# An antibody Fv against a Myxococcota AbiEii/AbiGii toxin family protein

The surface this antibody covers combines an acidic helix with a neighbouring patch of hydrophobic side chains and exposed loop backbone. It belongs to a nucleotidyl transferase AbiEii/AbiGii toxin family protein from Myxococcota, and the sequence shown may be a single domain of it.

Target sequence: MLDSTPTSGATPRSRSASRPPGRWRRWCGRWRTPMDLPSDLIDLLAEFADEKVEYLLVGGLALALHGLPRFTKDADLWIRDEPENLGRATRALEAFGAPRTTVESLRSAAGLDVVWMGNPPARIDMMKAIPGGDFAQAWATREVVDVGEVAVCLVGRRELIRLKRASGRPQDLIDADRLERSSAD

Starting design: VH: EVQLVESGGGVVQPGGSLRLSCVASGFTFSSYAMNWVRQAPGKGLEWVAFVRHELGFKYYAESVRGRFTISRDDSKNTVFLQMDSLRPEDTAIYYCAKEVSLLERRRENKPDEHWGQGTLVTVSS VL: QSALTQPASVSGSPGQSITISCTGTSSDDGLLDKVSWYRQHPGEAPKAIIFDVSKRPSGISNRFSGSKFGNTASLTISGLQAEDEADYYCAARGVDQMMLFGGGTKVTVL

Antibody residues are marked HC for the heavy chain or LC for the light chain, and unmarked residues belong to the target. Numbering runs sequentially along each chain rather than following an antibody scheme. All structures and binding changes here are computed, and none is measured in a laboratory.

In the starting model, CDR-H2 lies between the beginning of the acidic helix, at S39 and D40, and the patch around F96. CDR-H3 covers the helix further along, while CDR-L3 lies near G97 and R100. Each variant is made from the best design so far and compared with it.

## HC E54S

What happens when serine replaces this CDR-H2 glutamate?

Prediction: The substitution is expected to hurt badly and is not kept. HC E54 rests against P38, S39 and D40 and hydrogen-bonds to the backbone of S39 and D40, despite sharing the charge of D40. The variant has no reliable modelled placement. Serine may be too short to cover the beginning of the helix.

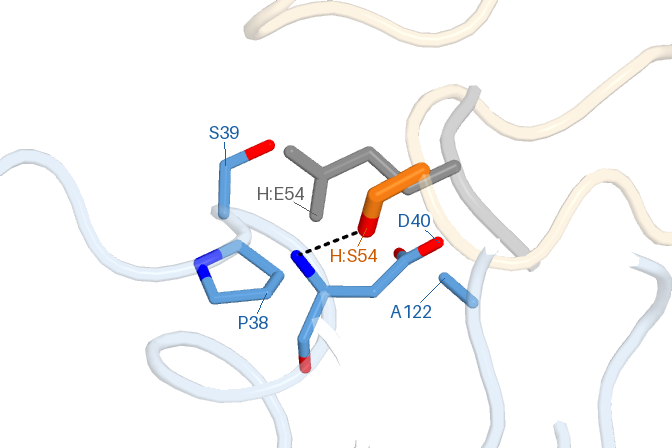
HC E54S beside P38, S39, D40 and A122, with the old side chain gray, the new one orange and target residues blue. These views use one predicted model apiece and draw its polar contacts as dashes; the description keeps to bonds found in a majority of the models.

## HC L102P

How does proline fare in place of this CDR-H3 leucine?

Prediction: The modelled interface improves, and HC L102P is carried forward. Leucine lies against A46 and E47, and proline adds D43. The antibody shifts, bringing HC F57 against G118. Proline restricts the backbone and may hold the loop in a shape that suits the helix.

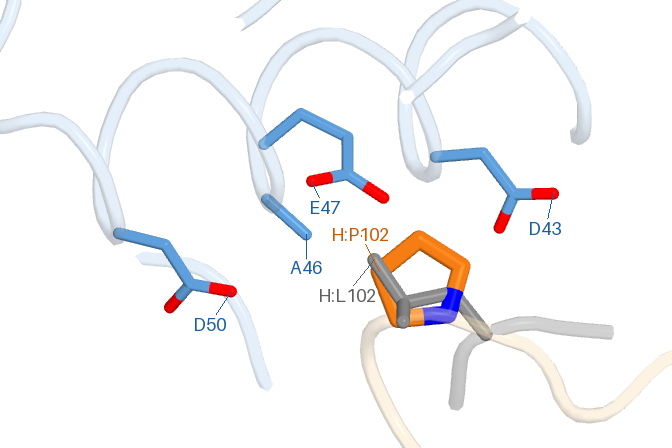
HC L102P with D43, A46, E47 and D50.

## LC V95A

What follows from trimming this CDR-L3 valine to alanine?

Prediction: Expected binding stays about the same, so valine remains. Either side chain only grazes R100, although the antibody shifts position. Valine's extra methyl groups seem to contribute little here.

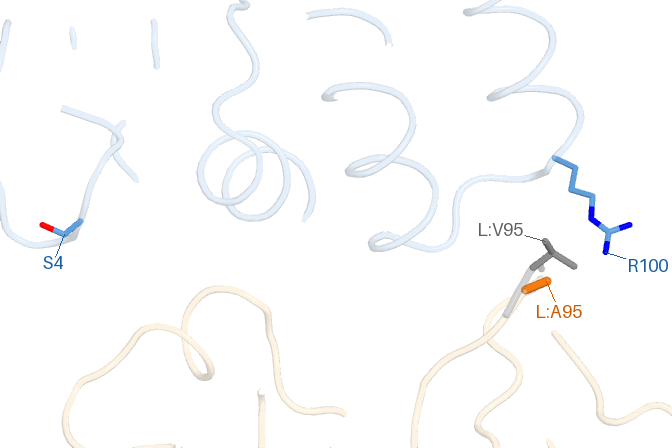
LC V95A with S4 and R100.

## HC H53Q

How does glutamine compare with histidine in CDR-H2?

Prediction: Predicted affinity rises, and HC H53Q joins HC L102P in the best design so far. Histidine hydrogen-bonds to S39 and D40. Glutamine still lies against D40 but bonds to D43 instead as the antibody resettles. Its flexible amide may be better placed to donate a hydrogen bond to that carboxylate.

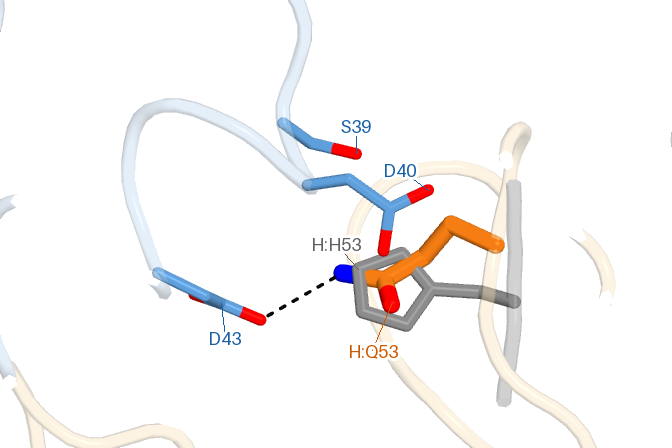
HC H53Q with S39, D40 and D43.

## HC R52V

What does valine do in place of this CDR-H2 arginine?

Prediction: It is predicted to impair binding severely, and arginine stays. HC R52 forms salt bridges with D40 and D43, leans on F96 and hydrogen-bonds to the F96 backbone. No dependable arrangement of the complex emerges with valine, probably because it has neither the charge nor the reach to link these residues.

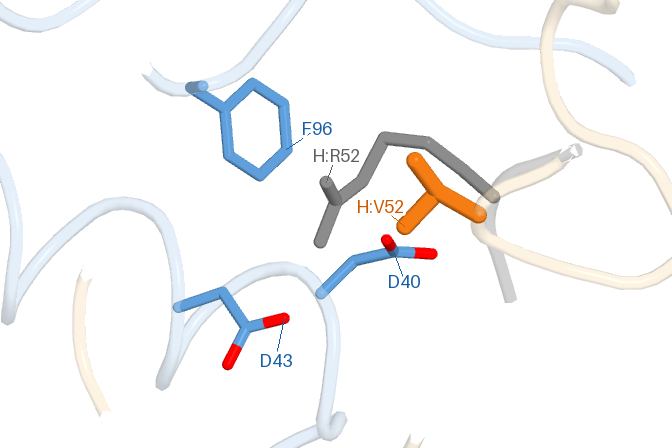
HC R52V laid onto the earlier design's pose, with D40, D43 and F96.

## HC L103M

What comes of exchanging this CDR-H3 leucine for methionine?

Prediction: Predicted affinity is essentially unchanged, and leucine is retained. Leucine touches I42, A46, E149 and V150. Methionine keeps only A46 and E149, and HC P102 loses its contact with A46. The exact hydrophobic fit appears forgiving here.

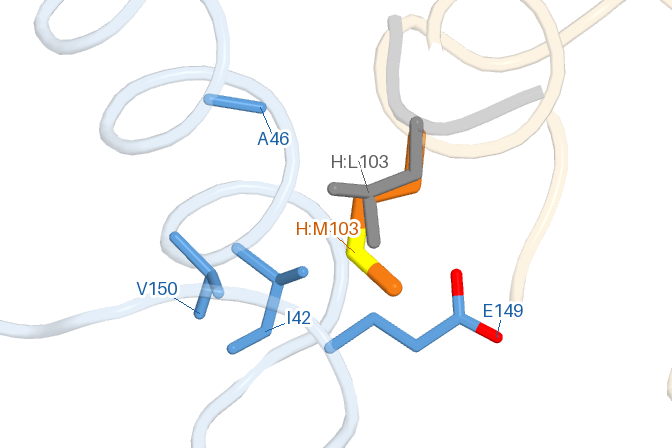
HC L103M with I42, A46, E149 and V150.

## HC R52Q

How does the interface respond to glutamine at HC position 52?

Prediction: The modelled interface deteriorates sharply, and the variant is dropped. Glutamine merely brushes D40, F96 and G97, with none of arginine's salt bridges. As the antibody moves, HC E54 loses its hydrogen bond to the D40 backbone, and HC L55 loses its bond to N119 and its contact with I124. A neutral amide apparently cannot anchor the loop as arginine does.

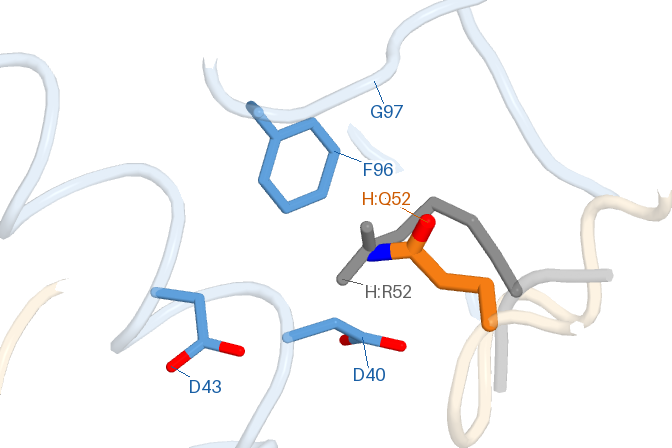
HC R52Q with D40, D43, F96 and G97.

## HC R107L

What happens when this CDR-H3 arginine becomes leucine?

Prediction: The substitution is expected neither to help nor to hurt, and it is not adopted. A salt bridge with E149 gives way to a faint touch, and the HC L55 backbone loses its hydrogen bond to N119. This charge pair may be worth little because water competes for it.

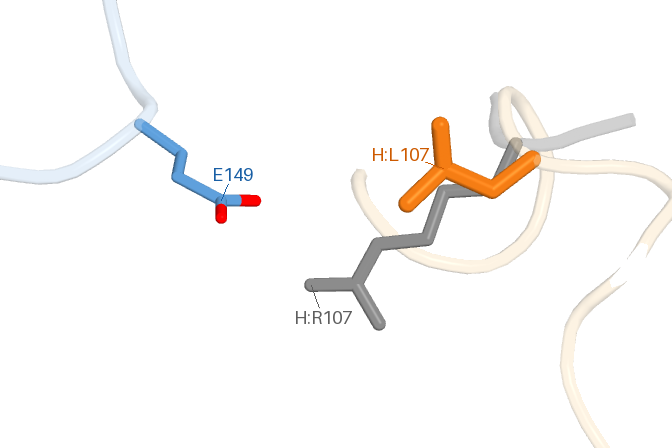
HC R107L with E149.

## HC S30T

What is the effect of threonine in place of this CDR-H1 serine?

Prediction: Modelled binding holds steady, and serine stays. Both residues only skim S39, so the added methyl group probably has nothing to press against.

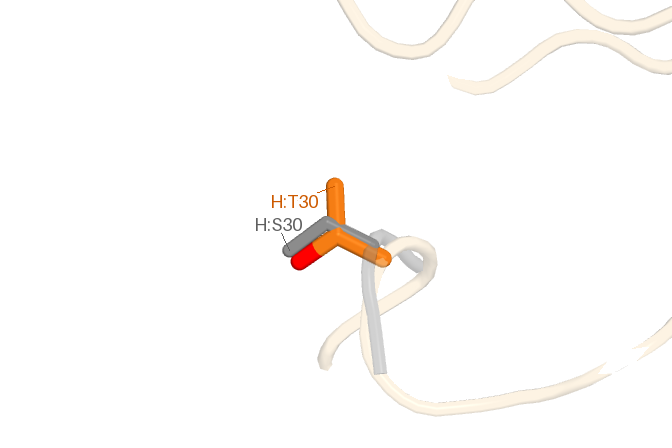
HC S30T, with no target residue near enough to be drawn.

## HC Q53N

What if the glutamine at HC position 53 is shortened to asparagine?

Prediction: There is little change in predicted affinity, and glutamine is kept. Asparagine preserves the D40 contact and the D43 hydrogen bond, and adds a bond to S39. Elsewhere, HC L55 loses its bond to N119 and its contact with I124, while HC P102 parts from A46. The gain and losses may offset each other.

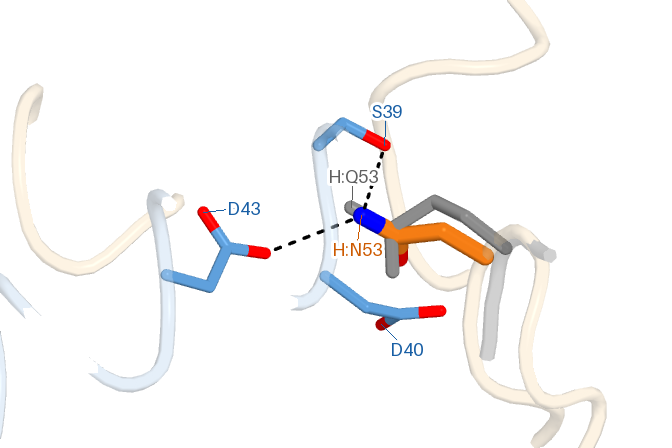
HC Q53N with S39, D40 and D43.

## HC R52E

What does reversing the charge at HC position 52 do?

Prediction: Predicted affinity falls steeply, so arginine remains. The antibody cannot be placed on the target with any certainty. Where arginine pairs with D40 and D43, glutamate would presumably be repelled by them.

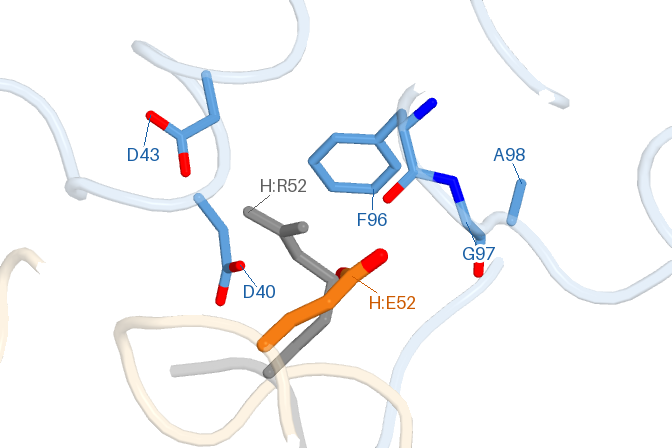
HC R52E laid onto the earlier design's pose, with D40, D43, F96, G97 and A98.

## HC E54R

What does reversing the charge at HC position 54 do?

Prediction: Expected binding is much the same, and glutamate stays. Arginine keeps the hydrogen bond from its own backbone to D40 but loses the one to the D40 backbone. It also trades one like-charged neighbour, D40, for another, K73. HC L55 loses its N119 bond and I124 contact. Set beside the serine result, this suggests that length matters more than charge, although serine is tested in an earlier design.

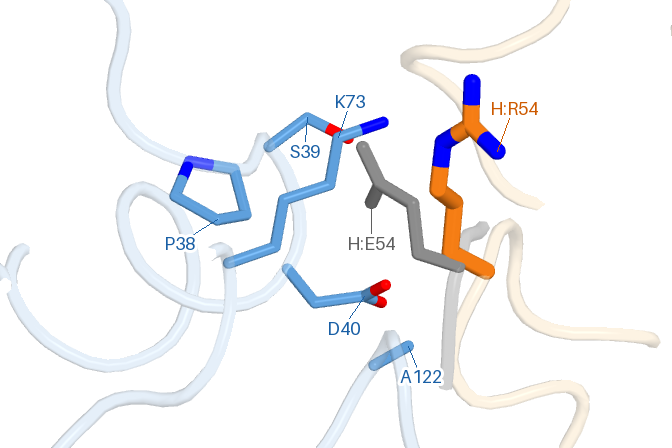
HC E54R with P38, S39, D40, K73 and A122.

## HC R52W

How does a large aromatic side chain fare at HC position 52?

Prediction: Tryptophan is expected to hurt greatly and is not kept. It still lies against F96, but the salt bridges and the bond to the F96 backbone disappear, as does the HC E54 bond to the D40 backbone. LC V95 and LC D96 gain contacts with R100, which apparently cannot compensate. Bulk seems no replacement for arginine's charge and hydrogen bonding.

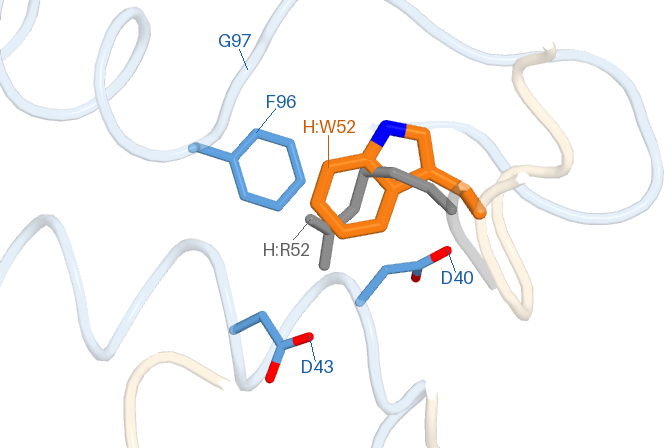
HC R52W with D40, D43, F96 and G97.

## LC Q97N

What follows from shortening this CDR-L3 glutamine to asparagine?

Prediction: Predicted affinity hardly moves, and glutamine is retained. Asparagine stays against G97 but gives up the hydrogen bond to the E94 backbone, which suggests that this bond adds little.

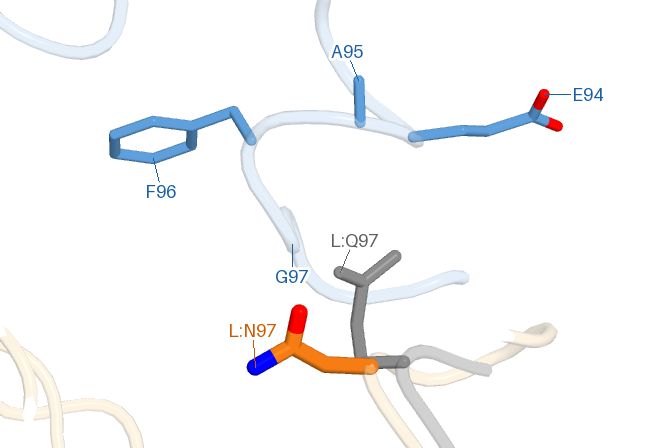
LC Q97N with E94, A95, F96 and G97.

## HC L55Q

What happens when glutamine replaces this CDR-H2 leucine?

Prediction: The substitution is predicted to impair binding, so leucine stays. Leucine nestles among D40, F96, A122, R123 and I124, with its backbone bonded to D40 and N119. Glutamine retains only the D40 interactions and adds a hydrogen bond to the A122 backbone. That bond probably does not repay the lost hydrophobic contact.

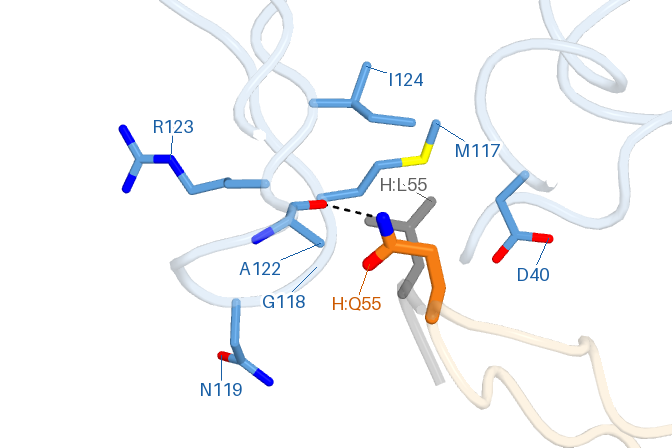
HC L55Q with D40, M117, G118, N119, A122, R123 and I124.

## HC F57L

How does leucine compare with this CDR-H2 phenylalanine?

Prediction: Leucine is predicted to improve binding, and HC F57L is carried forward. Phenylalanine touches P99, M117 and G118, whereas leucine touches only P99. However, HC L55 now meets G118 and forms a backbone-to-backbone hydrogen bond with N119, and the HC G56 backbone also bonds to N119. The smaller side chain may let CDR-H2 settle closer to this target loop.

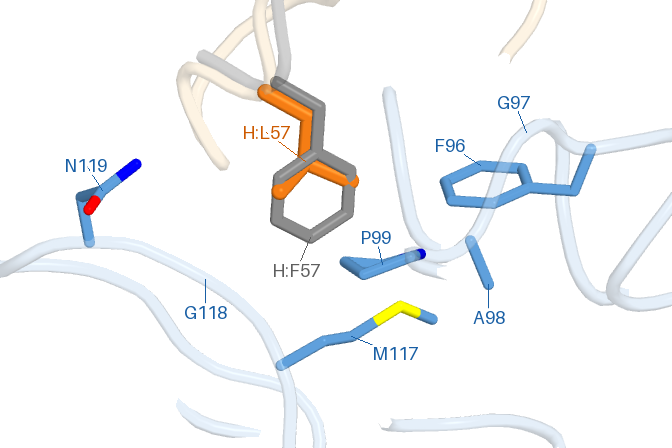
HC F57L with F96, G97, A98, P99, M117, G118 and N119.

## LC D96S

What does serine do in place of this CDR-L3 aspartate?

Prediction: Modelled binding is about level, and aspartate is kept. LC D96 forms a salt bridge with R100 in the starting model but hardly reaches it in the best design so far. Serine makes no consistent target contact, and there is probably little to lose.

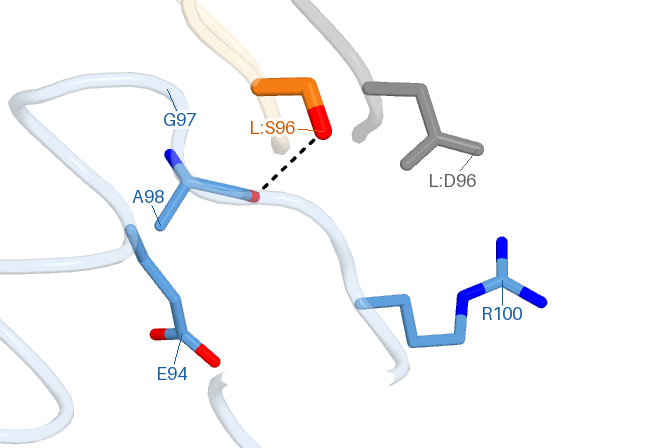
LC D96S with E94, G97, A98 and R100.

## The design with HC H53Q, HC F57L and HC L102P

The best design overall carries these three substitutions. Its predicted binding is far better than that of the starting design, and its interface is modelled with confidence.

Final design: VH: EVQLVESGGGVVQPGGSLRLSCVASGFTFSSYAMNWVRQAPGKGLEWVAFVRQELGLKYYAESVRGRFTISRDDSKNTVFLQMDSLRPEDTAIYYCAKEVSPLERRRENKPDEHWGQGTLVTVSS VL: QSALTQPASVSGSPGQSITISCTGTSSDDGLLDKVSWYRQHPGEAPKAIIFDVSKRPSGISNRFSGSKFGNTASLTISGLQAEDEADYYCAARGVDQMMLFGGGTKVTVL

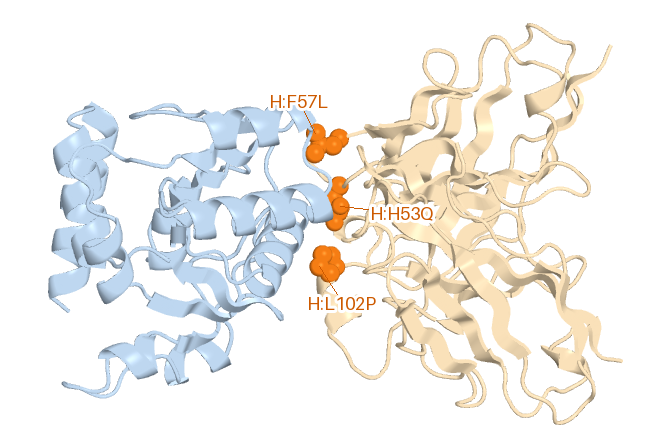
The whole final complex, with the target pale blue, the antibody pale orange and the side chains that differ from the start as orange spheres.

## What this target wants from a binder

The predictions favor an interface built around CDR-H2. Their clearest preference is for arginine at HC position 52, linking D40 and D43 to F96. HC position 53 does well with an amide that reaches D43, either glutamine or asparagine. HC position 54 appears to need a long side chain, of either charge, at the beginning of the helix.

On the neighbouring patch, the models favor leucine at HC position 55, against F96, A122 and I124. They also prefer leucine to phenylalanine at HC position 57, possibly because it lets the nearby backbone bond to N119. In CDR-H3, proline at HC position 102 suits the helix face formed by D43, A46 and E47.

The single substitutions tried at HC positions 30, 103 and 107 and LC positions 95 to 97 leave predicted affinity about where it is, so a visible contact need not be an important one. What the predictions advise against is replacing HC R52 with a neutral or acidic residue, shortening HC E54 to serine, or putting a polar amide in place of HC L55.